Engineer: This site on SecB, the protein-export chaperone of Granulibacter bethesdensis, poses a mixed chemical problem: a strand edge offers backbone hydrogen bonds, while charged and greasy side chains lie close together around it. An 80-residue minibinder has to accommodate all of them.

The target is: MQDEAVTENTASTGPQAGPPLVVNVQYVKDLSFEVPGAPQIFAALRTQPQVDLNLDVQVRRLEEQAHIYEVVLAIRAEAVERVEGEEKANTVFIAELSYGGVFTLNGIPDESIEPVLLVECPRLLFPFARTILATVTREGGFPPVQLQPIDFVALWQARRAQQQQETVGNA

The starting binder is: GRYWRETMLALIRKNEDGTTTRKEVPAIEPGVFDITEEEADRYLDEGYALYEQTIEYSAEDPDNTRLTNTLKFLASRPPR

Computed backbone of the complex, before any changes:
């Protein structure tokens, strides 16, 4: 039994030289773009819209006897114009993207599987998702949305490791 | 399964060199952050944009895990 685990790329067994993380396929699961106030909004904007962001990392295991997972970045960007004296913000555009990939994990220790899925896999998908969102917003007639997500996934993992030194529920 | 949710005030400033500075202020209770109005005003004057950030983790279904990050804009001040 190999009792030593590292944070990445654990020691593999036997002659296998394959990578510990394989990206099998990437794809757009869903993409939508809406401008509810078109065409009038293009002449009526008075302030620079601000973007509310929702970024959702969804992990689904695809095989019971293998470490094969779908990881989806589901992103919603809603550009809103907030006008002083109005109760509600005006929605300028809504962009939604679900960008996914199928990943195979080889020789990853059990305790490292979740960090790989929630940190490394999203990190690999993010540049493609970022480009797609920027492209769709630019082609939609607006300055491109350039995502600058805070790396909260990595921070979450570090914070959880420090806060929960004892992990219950190995069984 | 495991579940947690954390809400904080994120203060984000884009610097002249293109880098970003981030500060976090914890919530005392829902919608209330550990910062005075005077402190918030000072950060706004220094060029920070203020967001309500929520991070939510769910793994109650062993075959499904979800991690959500939401940034909702609250306030900023013109750069002049």
């Amino acid at each position: 039994m190999q009792d030593e685990a590292v944070t990445e790329n654990t020691a593999s067994t036997g002659p296998q030289a394959g990578p510990p993380l394989v990206v099998n396929v990437q794809y757009v699961k869903d993409l939508s773009f809406e401008v509810p106030g078109a065409p009038q909004i293009f002449a009526a904007l008075r302030t620079q819209p601000q973007v509310d962001l929702n970024l959702d990392v969804q992990v689904r295991r695809l095989e019971e006897q293998a470490h094969i997972y779908e990881v989806v970045l589901a992103i919603r960007a809603e550009a809103v114009e907030r006008v002083e004296g109005e109760e509600k913000a005006n929605t300028v555009f809504i962009a939604e993207l679900s960008y996914g990939g199928v990943f195979t994990l080889n020789g990853i220790p059990d305790e490292s599987i979740e960090p790989v899925l929630l940190v490394e896999c999203p990190r690999l998908l993010f540049p493609f998702a970022r480009t797609i969102l920027a492209t769709v917003t630019r082609e939609g007639g607006f300055p491109p949305v350039q995502l600058q997500p805070i790396d909260f996934v990595a921070l979450w993992q570090a914070r959880r490791a420090q806060q929960q030194q004892e992990t219950v529920g190995n069984a | 399964g495991r579940y947690w949710r954390e809400t904080m005030l994120a203060l984000i400033r884009k610097n002249e060199d293109g880098t970003t500075t981030r500060k976090e202020v914890p919530a005392i209770e829902p919608g209330v952050f550990d910062i005075t109005e005077e402190e918030a005003d000072r950060y706004l004057d220094e060029g920070y944009a203020l967001y309500e950030q929520t991070i939510e983790y769910s793994a109650e279904d062993p075959d499904n895990t979800r991690l959500t990050n939401t940034l909702k804009f609250l306030a900023s001040r013109p750069p002049r």

How do they meet?

Analyst: Every structure and every shift in binding here comes from computation, not experiment. The binder's fourth strand pairs with the target's backbone from Leu53 to Arg61, while other binder side chains reach the target's helices.

Engineer: Each step alters the current lead, the best binder so far. What comes of p.Met8Asp and p.Arg22Ser, in the first and second strands?

Analyst: The design scores about level with the start, which stays the lead. Neither original residue has a steady target contact. Asp8 gains a salt bridge to target Arg159 and Ser22 grazes target Ile150, but lost packing on target Phe152 may offset that.

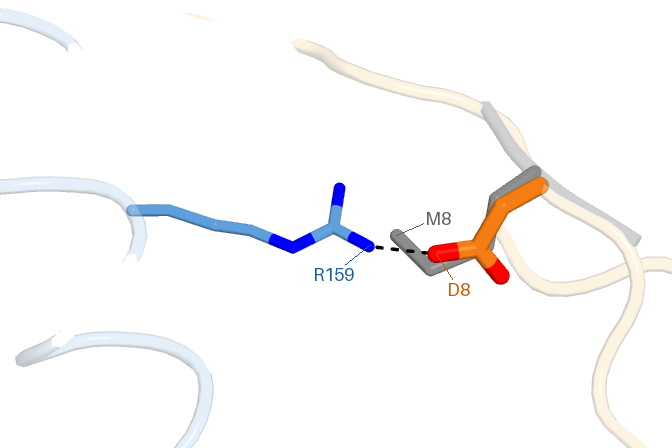
The swap p.Met8Asp is shown beside target Arg159, with the old side chain gray, the new one orange and the target blue. Dashes in these pictures mark polar contacts in a single prediction; some don't hold up in repeat predictions, and the text doesn't count them.

Engineer: And p.Arg22Thr with p.Asn69Phe, on the pairing strand?

Analyst: Predicted binding hardly moves, so neither is kept. Thr22 hydrogen-bonds to target Gln148. Phe69 retains the backbone bond and lays its ring against target Leu53, Leu55 and Ile150, but packing on target Phe152 disappears, perhaps an even trade of hydrophobic contacts.

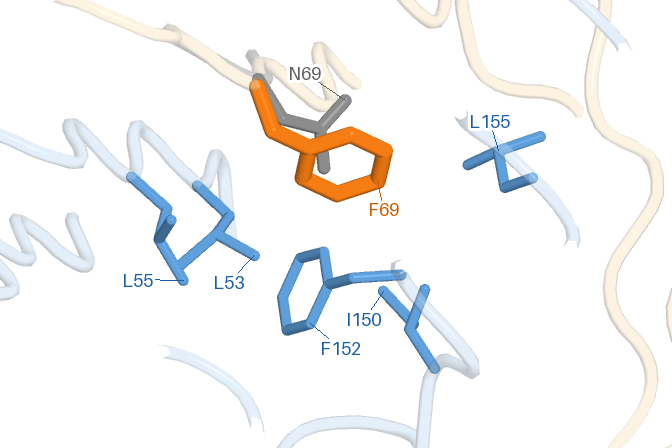
Target Leu53, Leu55, Ile150, Phe152 and Leu155 surround p.Asn69Phe.

Engineer: What about p.Leu67Asn and p.Asn69Met on that strand?

Analyst: The modelled interface deteriorates, and both are dropped. The backbone bonds survive, but neither position still rests on target Phe152. Asn67 lies against target Leu155, where a polar amide is plausibly a poor substitute for leucine.

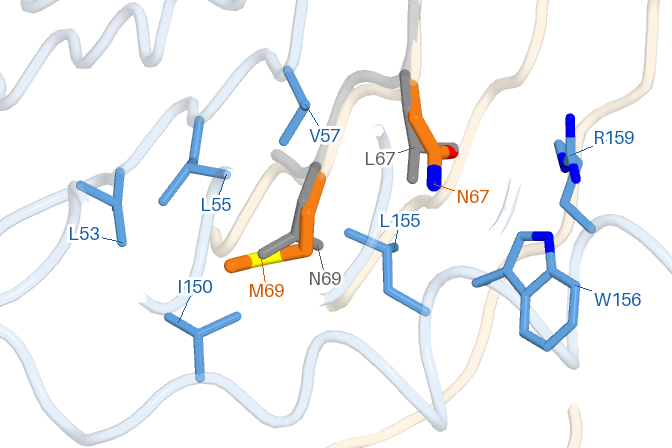
The swaps p.Leu67Asn and p.Asn69Met appear with target Leu55, Val57 and Leu155.

Engineer: Suppose p.Arg2Lys, in a loop, joins p.Arg66Met and p.Thr68Asn on the pairing strand.

Analyst: That scores far below the lead and is discarded. In the lead, Arg2 forms a salt bridge with target Glu114, while Arg66 and Thr68 both engage target Asp56. Methionine cannot replace that charge pairing, a possible cause, but the variant has no reliable placement from which to read contacts.

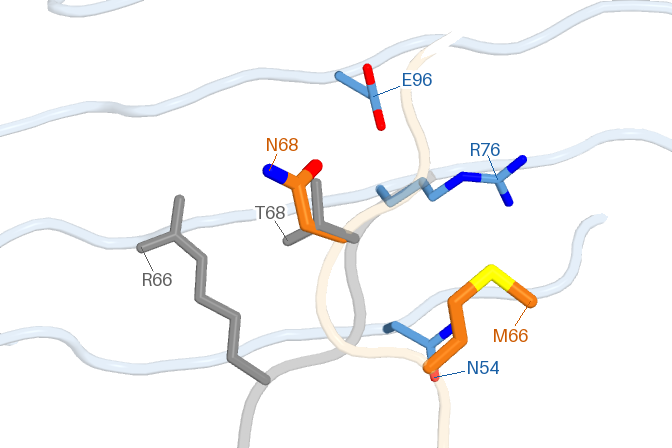
The old binder is laid onto the new pose for p.Arg66Met and p.Thr68Asn, with target Asn54, Arg76 and Glu96.

Engineer: How do p.Thr68Ser and p.Thr70Ser fare on the same strand?

Analyst: They are predicted to strengthen binding slightly, and this becomes the current lead. Each removes a methyl group. Ser68 keeps the hydrogen bond to target Asp56, while Ser70 loses the one to target Asn54. Elsewhere, packing shifts from target Phe152 and Trp156 toward Leu155 and Ala158. The contacts offer no clear reason for the gain.

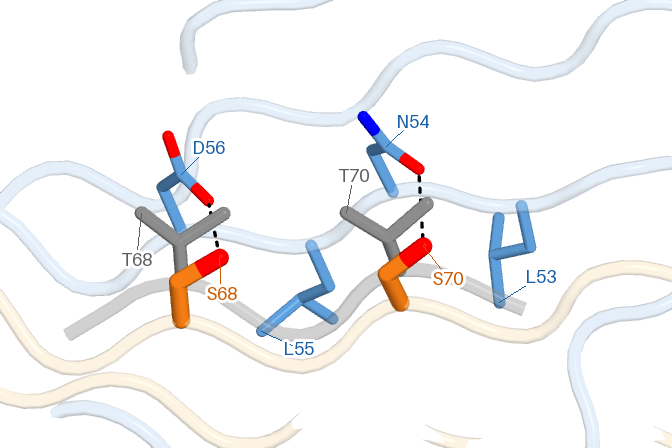
Target Leu53 through Asp56 lie alongside p.Thr68Ser and p.Thr70Ser.

Engineer: What of p.Thr20Asn and p.Tyr57Asp, in the second and third strands?

Analyst: They score about even with the new lead, which stands. Asn20 settles against target Gln148. Binder Tyr57 hydrogen-bonds to target Glu114 and touches target Leu118; aspartate gives up both, but its salt bridge to target Arg159 may compensate.

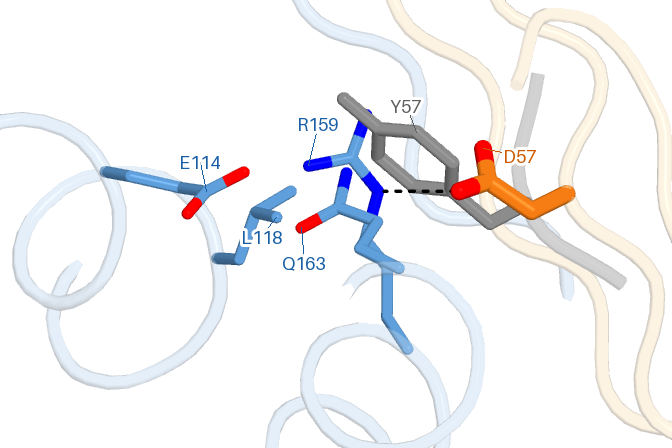
The swap p.Tyr57Asp is drawn with target Glu114, Leu118, Arg159 and Gln163.

Engineer: And p.Trp4Tyr with p.Ile55Val, in the first and third strands?

Analyst: The modelled interface is no better or worse, so neither carries forward. Like tryptophan, Tyr4 lies against target Arg159, and it adds a hydrogen bond there. Val55 keeps target Leu155 and reaches Trp156, while binder Leu67 loses packing. These conservative swaps seem only to redistribute contact.

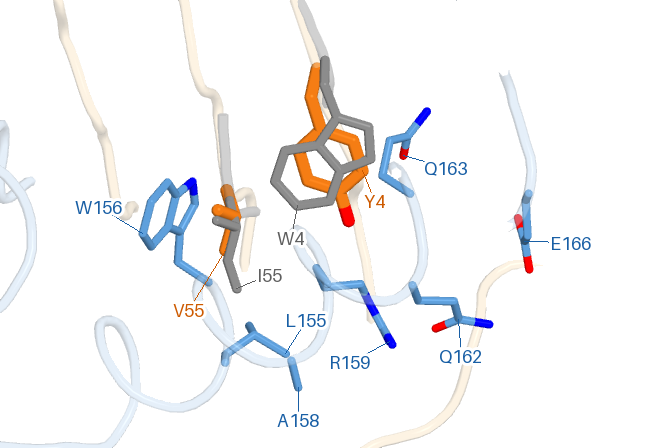
The swaps p.Trp4Tyr and p.Ile55Val face target Leu155, Trp156, Arg159 and Gln163.

Engineer: Back on the pairing strand, what do p.Asn64Glu and p.Arg66Met do?

Analyst: They are predicted to weaken binding greatly and are rejected. No dependable bound arrangement emerges. In the lead, Asn64 only brushes target Val59 and Arg60, whereas Arg66 pairs with target Asp56. Suspicion again falls on removing the arginine, though that swap is not isolated.

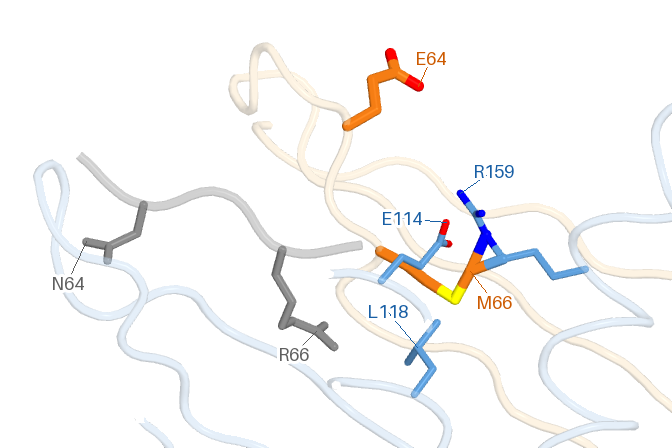
For p.Arg66Met and p.Asn64Glu, the old binder overlays the new pose near target Glu114, Leu118 and Arg159.

Engineer: Take p.Ile55Thr together with the pairing-strand swaps p.Thr65Ile and p.Phe73Ser.

Analyst: This step scores below the lead and is dropped. Ile65 adds contact with target Glu114, and Ser73 hydrogen-bonds to target Gln50, Asp52 and Arg82. However, Thr55 nearly loses target Leu155. Exposed hydrogen bonds compete with water, so they may not repay the loss of hydrophobic bulk at binder positions 55 and 73.

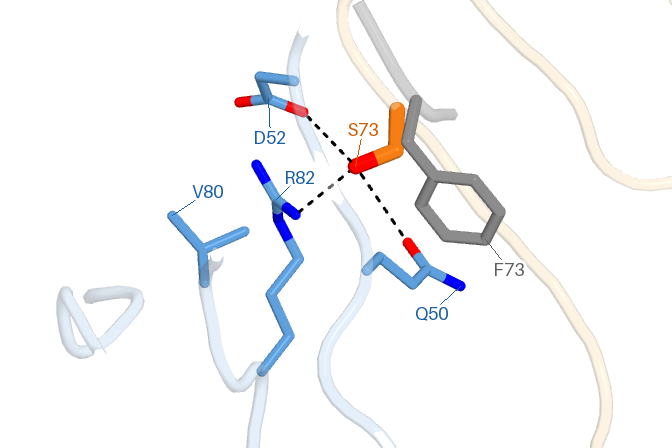
Target Gln50, Asp52, Val80 and Arg82 frame p.Phe73Ser.

Engineer: What happens with p.Trp4Arg, p.Thr65Trp and p.Asn69Tyr?

Analyst: The modelled interface deteriorates, leaving the lead unchanged. Arg4 leaves target Ala158 and Arg159 and bonds to the backbone farther along. Trp65 exchanges target Leu118 for neighbours including Leu117, and binder Tyr69 spreads over target Leu53, Leu55 and Ile150. Binder Arg66 loses its salt bridge, so the larger rings may be unsettling the strand.

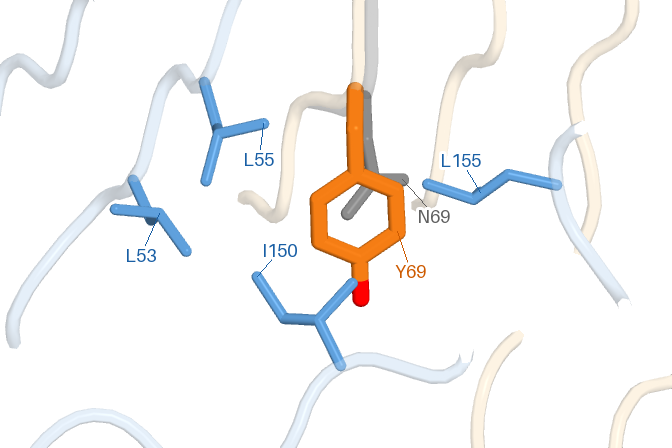
The swap p.Asn69Tyr sits among target Leu53, Leu55, Ile150 and Leu155.

Engineer: How about p.Asn64Phe and p.Arg66Leu?

Analyst: Predicted binding weakens sharply, and both are discarded. The binder cannot be placed with confidence. Leucine, like methionine, offers target Asp56 no positive charge. Arg66 removal now accompanies the same collapse with different partner swaps, suggesting that it helps anchor the strand.

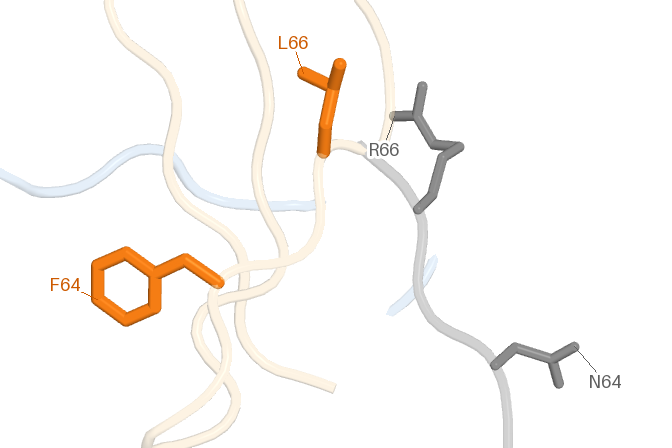
The old binder is superposed on the new pose for p.Arg66Leu and p.Asn64Phe, with no target residue near enough to draw.

Engineer: And p.Tyr57Glu with p.Phe73Asn?

Analyst: The pair scores far below the lead and is not kept. Glu57 forms a salt bridge with target Arg159, as aspartate does, but also puts negative charge near target Glu114, tyrosine's hydrogen-bond partner. Asn73 bonds to target Gln50 but lacks the ring. Repulsion and lost aromatic surface could both contribute.

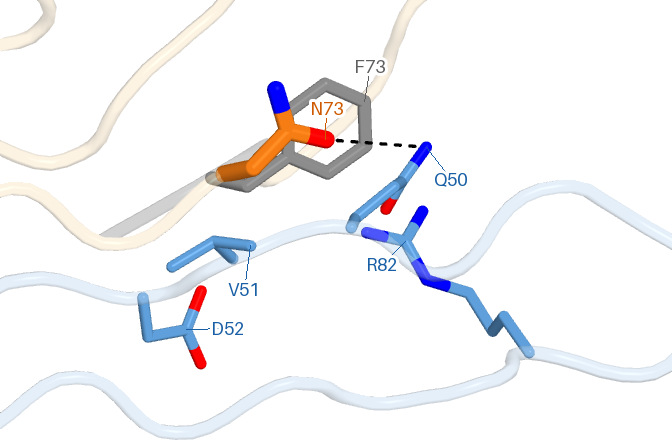
The swap p.Phe73Asn is shown with target Gln50, Val51, Asp52 and Arg82.

Engineer: What follows from p.Thr65Leu, p.Ser68Thr and p.Ser70Asn along the pairing strand?

Analyst: The modelled interface improves, making this the current lead. Leu65 keeps the backbone bond and extends its packing from target Leu118 to Val59 and Glu114, plausibly suiting that partly greasy patch better than threonine. The restored Thr68 still bonds to target Asp56, and Asn70 recovers a hydrogen bond to target Asn54. Binder Asp63 also gains a salt bridge to target Arg61. No single swap can take the credit.

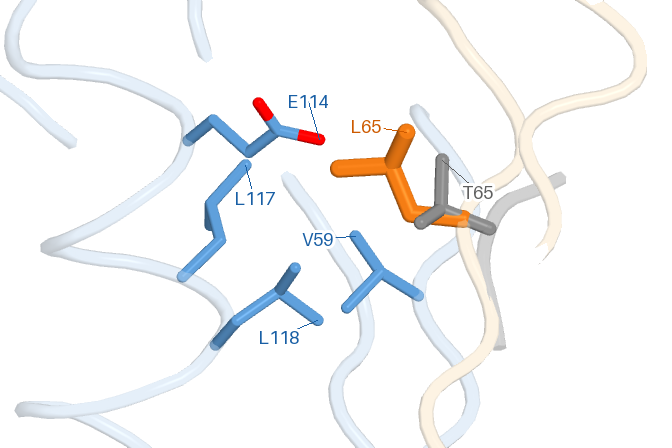
Target Val59, Glu114, Leu117 and Leu118 surround p.Thr65Leu.

Engineer: Where do p.Trp4His and p.Tyr57Trp land?

Analyst: They score below the new lead, so it stays. The smaller His4 retains target Arg159 but loses Ala158 and Gln162. Trp57 still hydrogen-bonds to target Glu114, yet trades target Leu118 and Arg159 for Trp156. Either loss of packing might account for the decline.

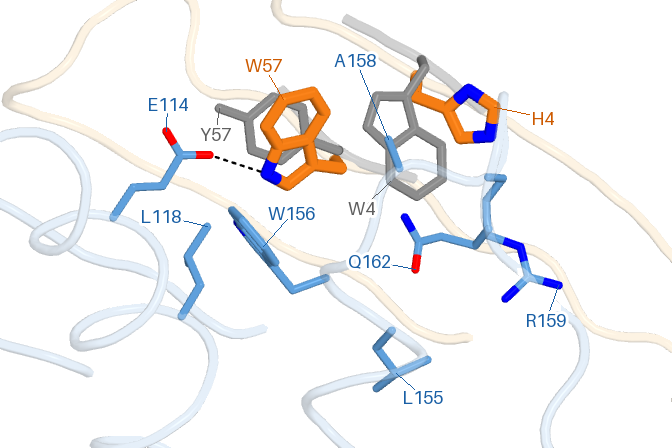
The swaps p.Tyr57Trp and p.Trp4His appear with target Glu114, Leu118, Trp156 and Arg159.

Engineer: Consider p.Thr68His and p.Leu71Tyr on the pairing strand.

Analyst: They are predicted to weaken binding and are set aside. His68 bonds to target Asn54 as well as Asp56, and Tyr71 keeps target Leu53 while bonding to Asp151. Meanwhile, binder Asn70 loses its hydrogen bond and binder Ile55 shifts from target Leu155 to Phe152. The new bonds may come at the expense of existing contacts.

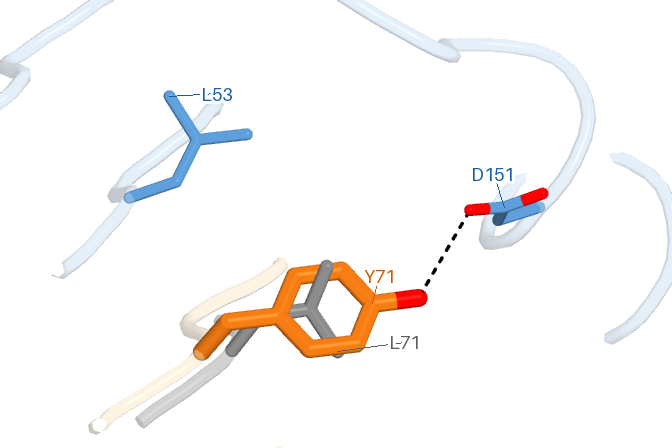
The swap p.Leu71Tyr is drawn beside target Leu53 and Asp151.

Engineer: What about p.Thr68Ser, p.Asn69Phe and p.Asn70Thr?

Analyst: Predicted binding is essentially unchanged, and the lead remains. Ser68 and Thr70 preserve the hydrogen bonding to target Asp56 and Asn54. Phe69 gains packing against target Leu53 as binder Leu71 loses it, so the ring again seems to exchange one contact for another.

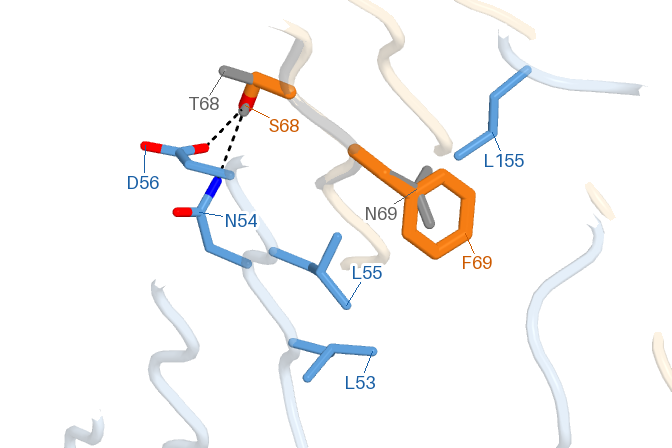
Target Leu53 through Asp56 and Leu155 accompany p.Asn69Phe and p.Thr68Ser.

Engineer: And p.Phe33Tyr, in a loop, with p.Asn64Arg on the pairing strand?

Analyst: This design scores above the lead and replaces it. Binder position 33 has no steady target contact with either ring. Arg64 replaces a glancing contact with a positive charge near target Arg60, which would ordinarily be unfavorable. The contacts do not explain this gain.

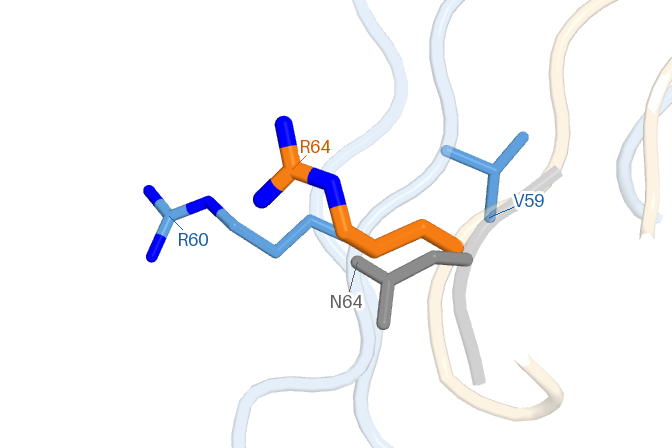
The swap p.Asn64Arg is shown with target Val59 and Arg60.

Engineer: Which design comes out best overall?

Analyst: That one, which scores far above the start and has a confidently predicted interface. It carries p.Phe33Tyr, p.Asn64Arg, p.Thr65Leu and p.Thr70Asn, with position 68 back at threonine.

Its sequence is: GRYWRETMLALIRKNEDGTTTRKEVPAIEPGVYDITEEEADRYLDEGYALYEQTIEYSAEDPDRLRLTNNLKFLASRPPR

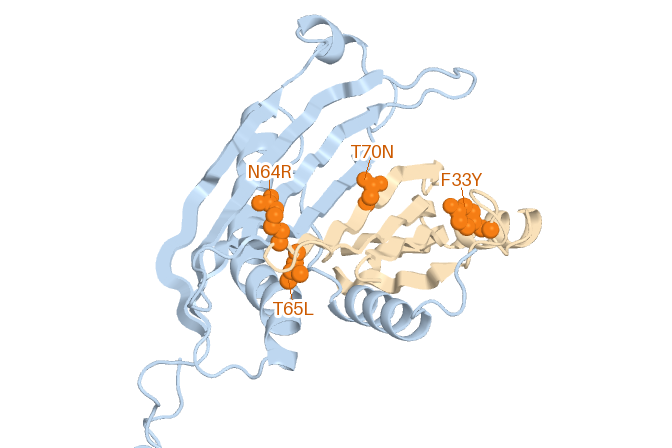
The whole final complex shows the target in pale blue and the binder in pale orange, with side chains that differ from the start as orange spheres.

Engineer: So what does this target want from a binder?

Analyst: The predictions favor backbone pairing through binder positions 63, 65, 67, 69 and 71, with arginine at 66 facing target Asp56. Small polar side chains at binder positions 68 and 70 suit target Asp56 and Asn54. The best design has leucines at 65, 67 and 71, supported by Trp4, Ile55, Tyr57 and Phe73. Its Tyr33 and Arg64 are favored as a pair, for unclear reasons.

Because the swaps come in groups, the cautions are inferences. Above all, avoid replacing binder Arg66 with an uncharged hydrophobic residue. Be wary of negative charge near target Glu114, and of polar replacements at binder positions 55, 67 and 73. Larger rings and extra hydrogen bonds bring no dependable predicted gain when they displace contacts already in place.